# Changing a nanobody against a Herbaspirillum DUF3297 family protein

The target is a DUF3297 family protein from Herbaspirillum: MNDTAQRPSFPDRLSVDPRSPHYVAAVFEFDVGIKLNGKEFNNVGEYCISEGWIKIPAGRALDRKGNPMMTKLKGQVEPFYR

The starting binder is a nanobody, numbered sequentially along its chain: QVQLQESGGGLVQPGGSLRLSCAASGLTASLQAMGWFRQAPGKEREFVAMIRWRSGSTDYADSVKGRFTISRDNGKNTVYLQMDSLKPEDTAVYYCAAENLFSGDLRNEDYYYSWGQGTQVTVSS

The two are predicted to dock like this:
């Protein structure tokens, strides 16, 4: 496969959840990383640049649908393509 | 949530080969990576291999490098682990894992939230 495909601009807010209004399918055609205050984080489920936060799991806790329970960490958000 | 089902385990002689499969279903649209971990009796579960879903980029534990190959199906949400030159030390339950969240560190089992039930691989005469 030729990997010269155009990468979309990152939205202000992005969720991994396909049911979220902030899910943008075109971004998920690429490998994405998320930094907060210059440090790459693991298990990021959603970010918002303008509001300055990321969502990560609150430990191993799950909600009633089996999804990780999430908490916000505030800071300067920078998504990037790997 | 992603559901994972492993298959392909079994008994094999030293020097032999096996191919494990792991099929992902459920919430797979944002699948970021899949990996394999293994646990031998009395030992902690350890990283074996992983593949980033879109780029196909791979990583392997040193103990399996050159002998094991992780790959994915182009048309399915299925990952494979081709295991060649098997040794008795490879005897373990092999677990498939999947990551739907954005992560930089995919060697650490703590960052995978979806796991299969495991499939036994036994390498013995």
């Amino acid at each position: 496969m030729n990997d010269t495909a155009q990468r979309p601009s990152f939205p202000d807010r992005l969720s991994v959840d396909p049911r979220s209004p902030h899910y943008v399918a075109a971004v998920f055609e690429f490998d994405v990383g998320i930094k907060l205050n210059g440090k790459e984080f693991n298990n990021v489920g959603e970010y918002c640049i303008s509001e300055g936060w990321i969502k990560i799991p609150a430990g191993r806790a799950l909600d009633r649908k089996g999804n990780p329970m999430m908490t916000k960490l505030k800071g300067q958000v920078e998504p990037f393509y790997r | 949530q992603v559901q994972l089902q492993e298959s392909g385990g079994g008994l094999v002689q030293p020097g032999g080969s096996l191919r494990l499969s792991c099929a992902a279903s459920g919430l797979t649209a944002s699948l970021q990576a899949m990996g394999w971990f293994r646990q031998a009796p009395g030992k902690e579960r350890e990283f074996v291999a992983m593949i980033r879903w879109r780029s196909g980029s791979t990583d392997y534990a040193d103990s399996v490098k050159g002998r094991f190959t992780i790959s994915r199906d182009n048309g399915k949400n299925t990952v494979y682990l081709q295991m060649d030159s098997l040794k008795p030390e490879d005897t373990a339950v092999y677990y498939c894992a999947a990551e739907n969240l954005f992560s930089g560190d995919l060697r650490n089992e703590d960052y995978y939230y979806s796991w299969g039930q495991g499939t036994q691989v036994t390498v013995s005469s």

All structures and outcomes here are computed predictions, and none has been measured.

## F102D/D110G

Once F102D/D110G is introduced, the nanobody is predicted to bind far more weakly than the starting design, our first reference. In the reference, binder F102, in the CDR3 loop, nestles among the target's hydrophobic L14, V16, F28, V32, I34 and V44, while the backbone of binder D110 hydrogen-bonds to target R60. The new design cannot be placed reliably. Burying a charge at 102 is the likely problem, although the changes are not separated.

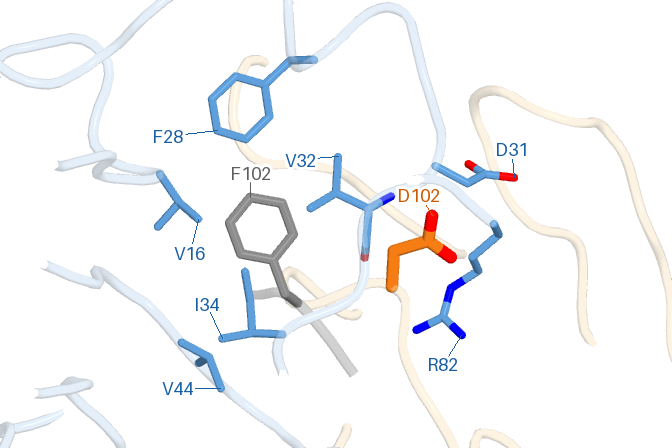
F102D overlaid on the reference pose near target F28, V32, I34 and V44, with the old side chain gray, the new one orange and target residues blue. These views use one predicted model apiece and draw its polar contacts as dashes; the text follows the consensus of the predictions, so the two can differ.

## S30E/F102D

Predicted binding after S30E/F102D is greatly reduced, again with no dependable pose. In the reference, binder S30 in CDR1 hydrogen-bonds to the backbone of target V16 and rests against V16 and F28. Both changes therefore put acids beside nonpolar surface, which probably cannot repay the cost of stripping away their water.

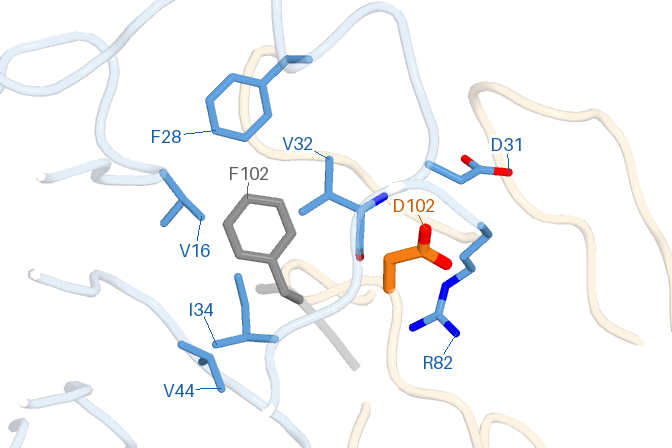
F102D overlaid on the reference pose, with target V16, F28 and V44.

## S103H

Applied to the reference, S103H strongly disfavors predicted binding. Binder S103 lies against target N42 and hydrogen-bonds to the backbone and side chain of target N43, while its own backbone bonds to target R82. With histidine, no trustworthy pose emerges, suggesting that the ring is too bulky for a site suited to a small hydroxyl.

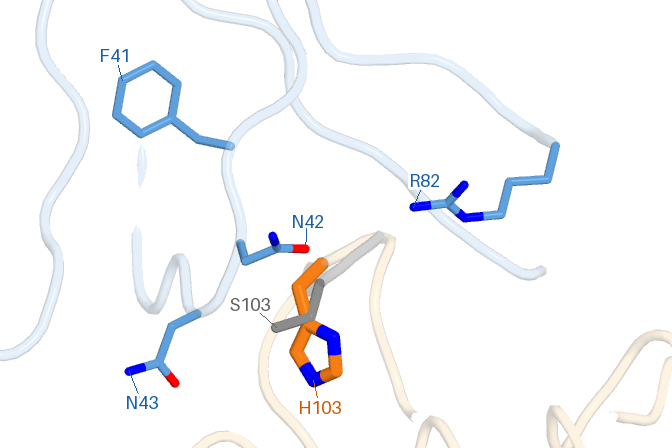
S103H beside target N42, N43 and R82.

## G104T

Swap in G104T and the predicted binding ends up weaker. Binder G104 offers a backbone hydrogen bond to target N42. Threonine keeps it and adds packing and hydrogen bonds with target E40 and R82, but binder L101 loses touch with target M70. Added contacts need not help: the branched side chain may strain a loop that glycine accommodates easily.

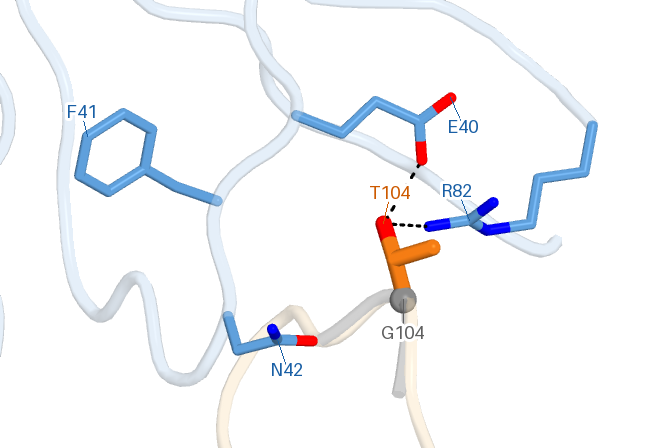
G104T beside target E40, N42 and R82.

## L27F/S103H

In the L27F/S103H design, the modelled interaction is weakened. Binder position 27 in CDR1 meets target P18 with either side chain. Binder H103 loses serine's hydrogen bonds and only grazes the target, and binder E99 and Y111 lose their bonds to target N43. The penalty is milder than for S103H alone, though the contact at 27 does not show why.

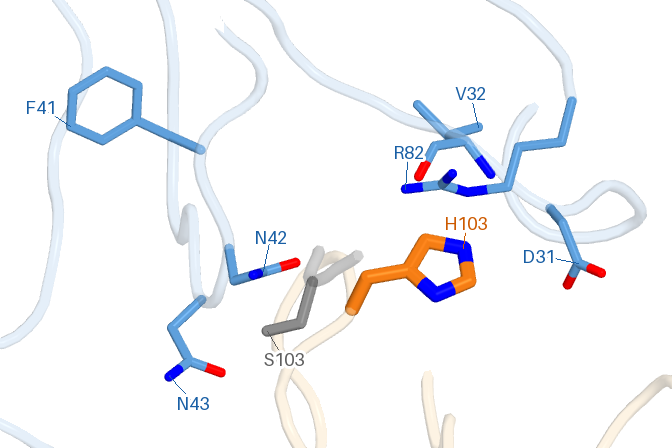
S103H with target V32, N42, N43 and R82.

## L101F

Once L101F is introduced, the nanobody becomes a tighter binder in the prediction. Binder L101 in CDR3 contacts target N43, V44, P57 and M70. Phenylalanine retains these and also reaches target V16, G45 and P68, so its broad ring seems to fill this largely nonpolar surface better. This design becomes the reference.

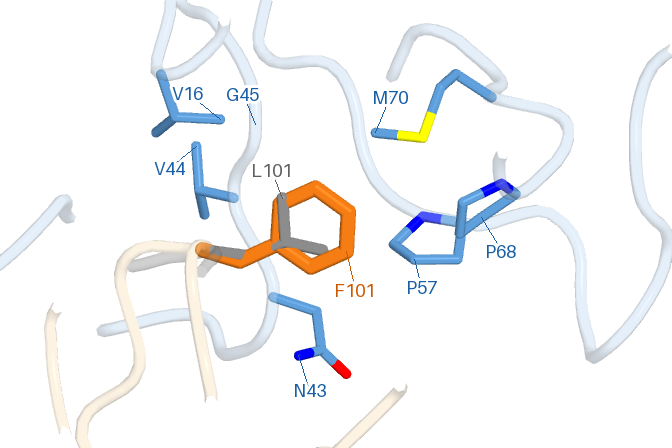
L101F among target V16, V44, P57, P68 and M70.

## A29P/Q32L/Y111S

Predicted binding after A29P/Q32L/Y111S is essentially unchanged. In CDR1, binder position 29 trades target P18 and Y23 for P68, while position 32 stays against target F28. In CDR3, binder S111 gives up tyrosine's packing against target N42 and N43 and the backbone bond to N43. Elsewhere, binder R52 gains a salt bridge to target D31. Gains and losses may cancel, and the reference stays.

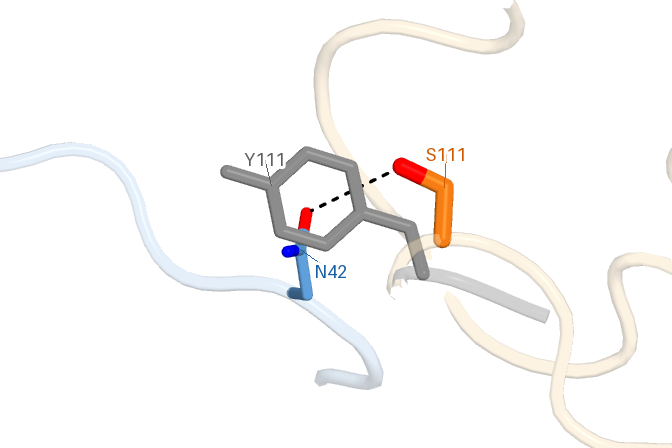
Y111S near target N42, with the old binder overlaid on the new pose.

## A29P

Applied alone to the reference, A29P disfavors predicted binding. Binder position 29 keeps its backbone hydrogen bond to target Y23 but loses alanine's contact with target P18. That loss, or proline's restriction of the backbone, may account for the decline.

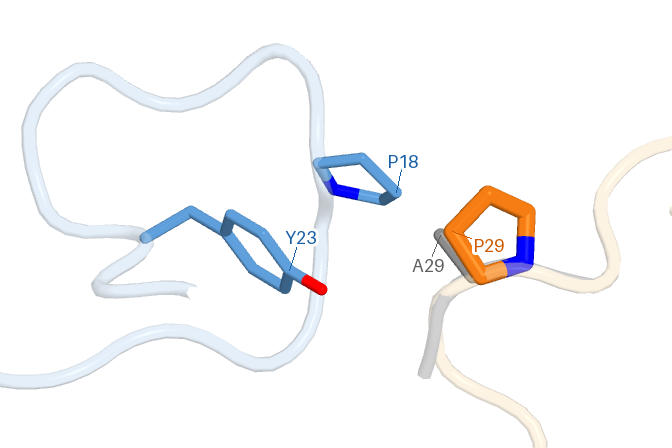
A29P beside target P18 and Y23.

## A29P/E99T/Y111S

Swap in A29P/E99T/Y111S and the nanobody ends up a stronger predicted binder. Yet the changed residues all lose contacts: binder P29 only brushes target P18 and Y23, T99 drops the hydrogen bond to target N43, and S111 scarcely reaches target N42 and N43.

The gains lie elsewhere. Binder D110 exchanges its backbone bond to target R60 for a salt bridge and gains a backbone bond to target N43, while binder S30 reaches target P18. Perhaps the smaller residues let CDR3 settle differently. E99T is the newcomer, but it is never tested alone. All three changes enter the reference.

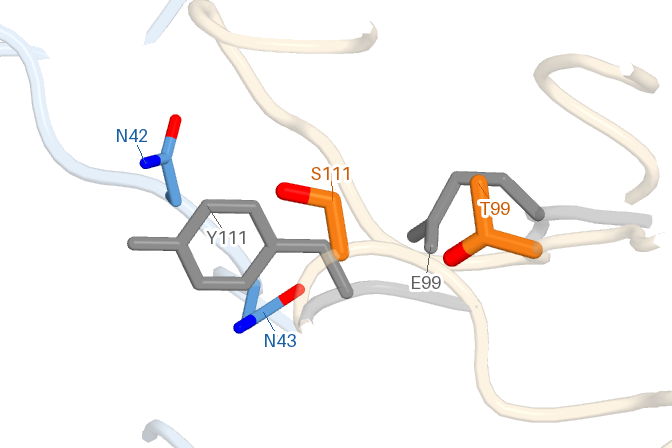
Y111S and E99T near target N42 and N43.

## P29I/F101V/S111Q

In the P29I/F101V/S111Q design, the computed interaction is greatly weakened. Binder I29 gains packing against target P18, and position 111 remains marginal. Binder V101, however, keeps only target N43 from the broad patch that phenylalanine covers, and binder D110 loses its salt bridge. The shrinkage at 101 is the likeliest cause, consistent with phenylalanine outperforming leucine.

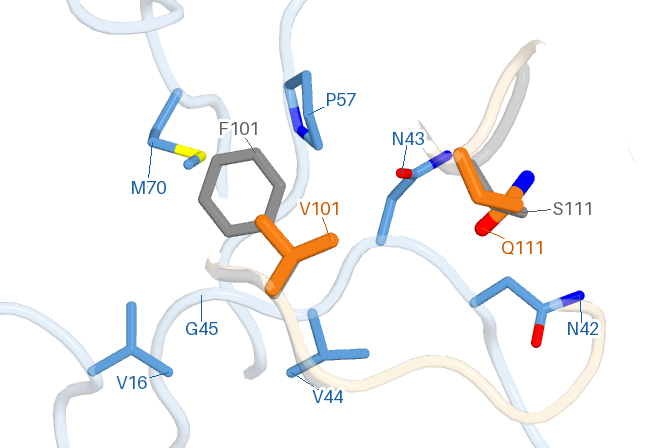
F101V and S111Q with target N42, N43, P57 and M70.

## S30M/R52K/F102E

Once S30M/R52K/F102E is introduced, predicted binding becomes far weaker, and no reliable pose remains. Methionine removes the hydroxyl of binder S30, and lysine shortens binder R52, a CDR2 residue lying against target D31 and R82. Glutamate at 102 is the main suspect, since, like aspartate, it offers a charge to a hydrophobic pocket.

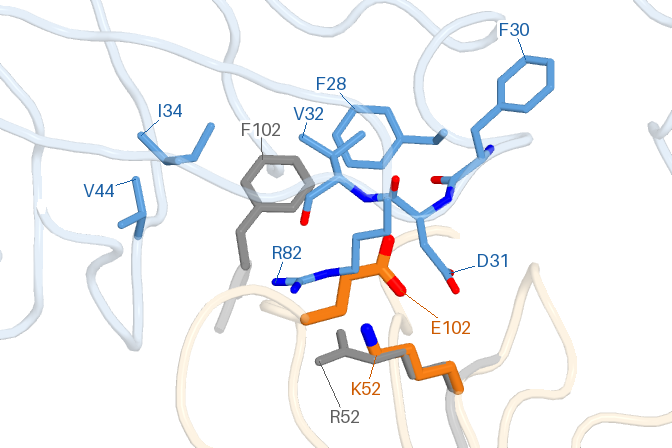
F102E and R52K overlaid on the reference pose, with target F28, D31, V32 and R82.

## N100V/F102Q

Modelled binding after N100V/F102Q is sharply reduced. Binder position 100 only skims target V16 before and after. Binder Q102 preserves the backbone hydrogen bonds to target N43 and V44 but loses phenylalanine's packing, and CDR1 loses contacts too. This suggests that backbone pairing and a neutral side chain are insufficient without nonpolar bulk.

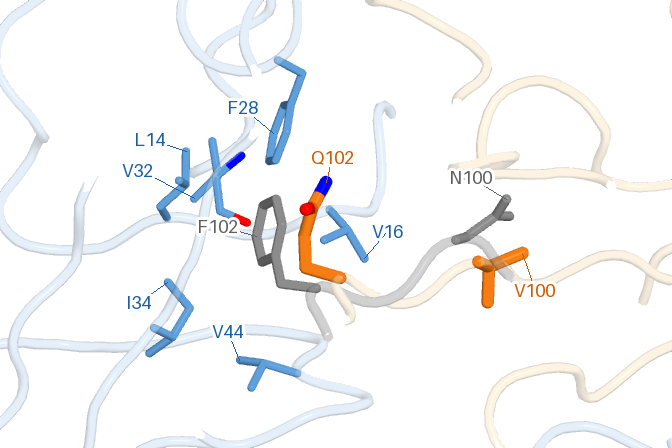
F102Q and N100V with target L14, V16, F28 and V44.

## L31I

Applied to the reference, L31I is predicted to be neutral for binding. Neither side chain at this CDR1 position makes lasting contact with the target, which probably explains the tolerance. Binder Q1 picks up a hydrogen bond to the backbone of target G66 without evident benefit, and the change is not kept.

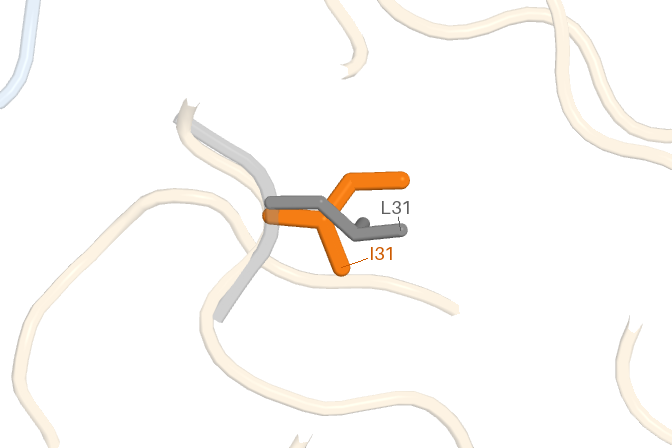
L31I, with no target residue close enough to draw.

## S30R/S103G

Swap in S30R/S103G and the expected binding ends up weaker. Binder R30 forms a salt bridge with target D17 but abandons serine's contacts with target V16 and P18. Binder G103 makes backbone bonds to target V32 and R82 but loses the hold on target N42 and N43. The new contacts apparently do not replace what the serines supply.

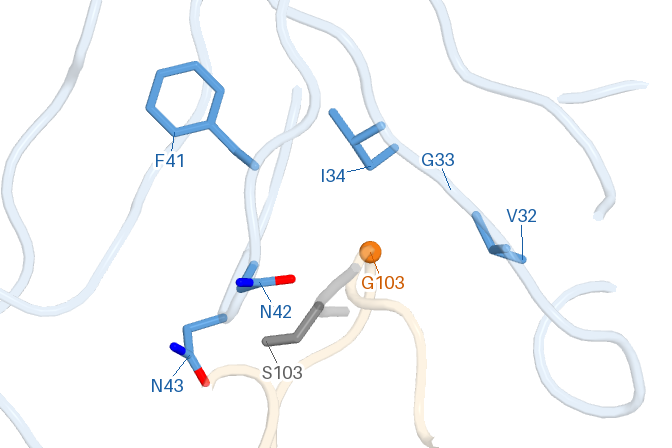
S103G near target V32, N42 and N43.

## S55G/S57R

In the S55G/S57R design, the predicted interaction is strengthened. Neither new CDR2 residue contacts the target consistently, and the hydrogen bond from binder S55 to target D31 disappears. Instead, binder R52 forms a salt bridge with D31, and binder R54 settles against it. Glycine may give these arginines room, and the added positive charge may suit the acidic patch, but the effects cannot be separated. Both changes join the reference.

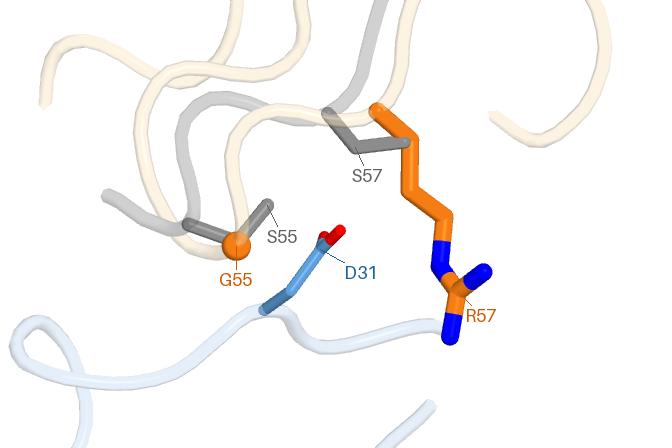
S55G and S57R with target D31.

## R54K/N100S/E109K

Once R54K/N100S/E109K is introduced, the nanobody is expected to bind more weakly. Binder K54 keeps the salt bridge to target E29 but loses arginine's contact with target D31 and its bond to the backbone of target F28. Binder positions 100 and 109 have little contact before or after, though other CDR3 contacts with target N43 and R60 disappear. Arginine's reach may matter beyond its charge, but any of the changes could contribute.

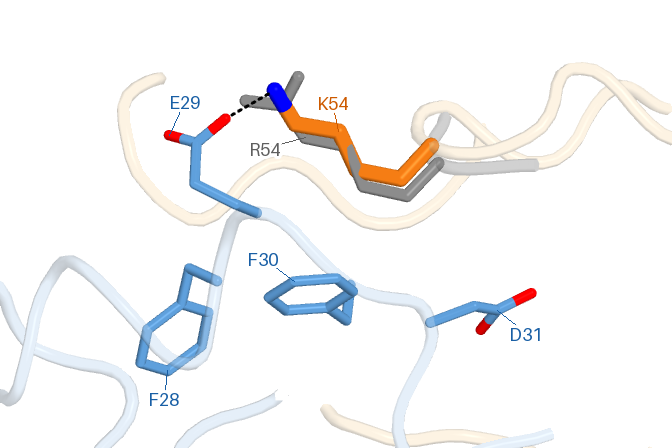
R54K beside target F28, E29, F30 and D31.

## P29V/R54S/F102R

Computed binding after P29V/R54S/F102R is much reduced. Binder V29 loosens from target P18, and binder S54 keeps the bond to target F28 but loses the salt bridge to E29. Binder R102 still touches target V16, F28 and V32, yet no longer packs against L14, I34 or V44. A positive charge seems a poor fit for this pocket too, although the loss at 54 may share the blame.

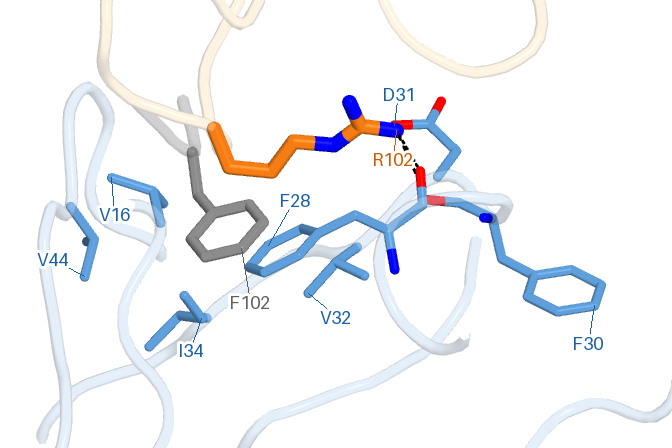
F102R among target V16, F28, V32, I34 and V44.

## R52D/N100R/S111Y

Applied to the reference, R52D/N100R/S111Y strongly disfavors modelled binding. Binder R100 gains packing against target V16, and binder Y111 against target N42 and N43. However, binder D52 replaces a salt bridge to target D31 with a like-charge encounter, and binder S30 loses target V16 and F28. Repulsion plausibly outweighs the gains.

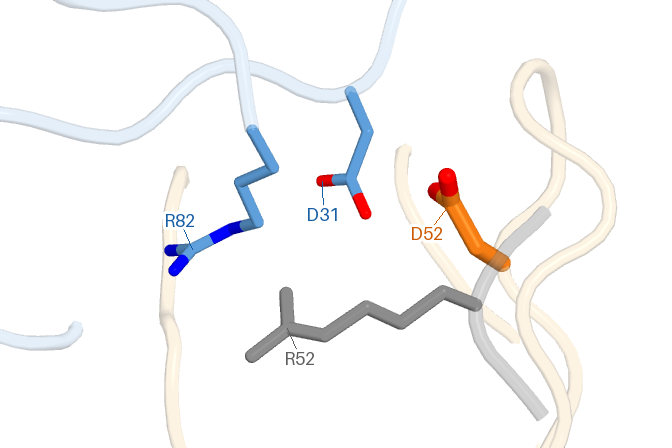
R52D beside target D31 and R82.

## R54E

Swap in R54E and the nanobody ends up a far weaker predicted binder. Binder E54 still touches target E29, but the salt bridge is gone, as are the contacts with target F28, F30 and D31. Binder S30 also loses its hold on target V16 and F28. As a lone change, this is the clearest sign that the acidic patch prefers a positive partner.

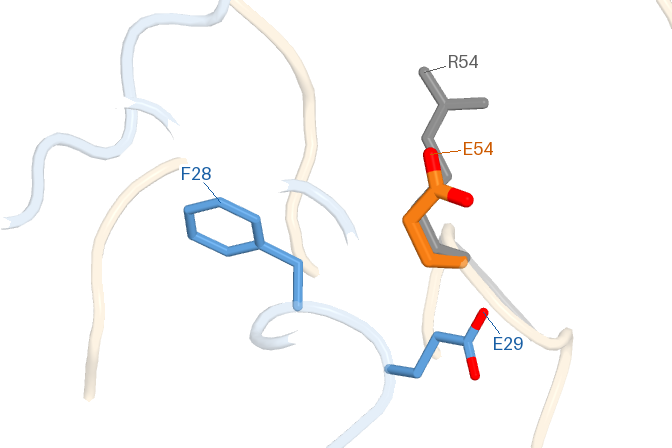
R54E near target F28 and E29, with the old binder overlaid on the new pose.

## The resulting binder

The best design carries A29P/S55G/S57R/E99T/L101F/Y111S. It is predicted to bind far better than the start, with a confidently modelled interface.

Its sequence is: QVQLQESGGGLVQPGGSLRLSCAASGLTPSLQAMGWFRQAPGKEREFVAMIRWRGGRTDYADSVKGRFTISRDNGKNTVYLQMDSLKPEDTAVYYCAATNFFSGDLRNEDSYYSWGQGTQVTVSS

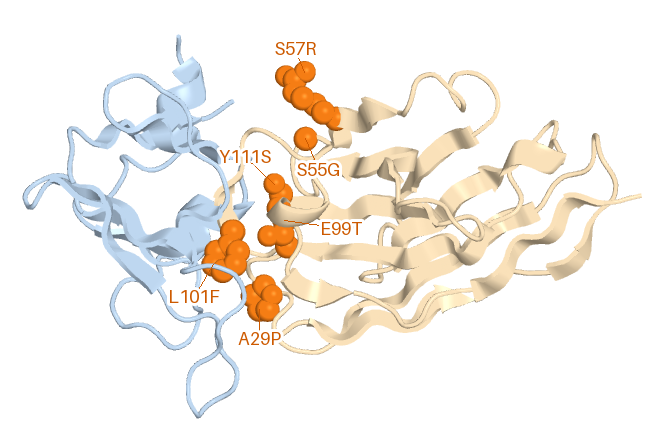
The whole complex, with the target pale blue, the binder pale orange and side chains that differ from the start as orange spheres.

## What this target wants

The predictions favor a CDR3 with large hydrophobic rings at binder positions 101 and 102. F101 covers the surface around target P57, P68 and M70, while F102 fills the neighboring pocket and pairs its backbone with target N43 and V44. Small residues are preferred next to them, with binder S103 and G104 hydrogen-bonding to target N43 and N42.

In CDR2, the predictions favor arginines at binder positions 52 and 54, facing target D31 and E29. In CDR1, they favor keeping the small, polar S30 against target V16, though it is never changed alone. A29P/E99T/Y111S and S55G/S57R are supported only as groups, and seem to work through their neighbors.

The changes to avoid are charged or polar residues at binder position 102, a small side chain at 101, added bulk at 103 or 104, and acids at 52 or 54.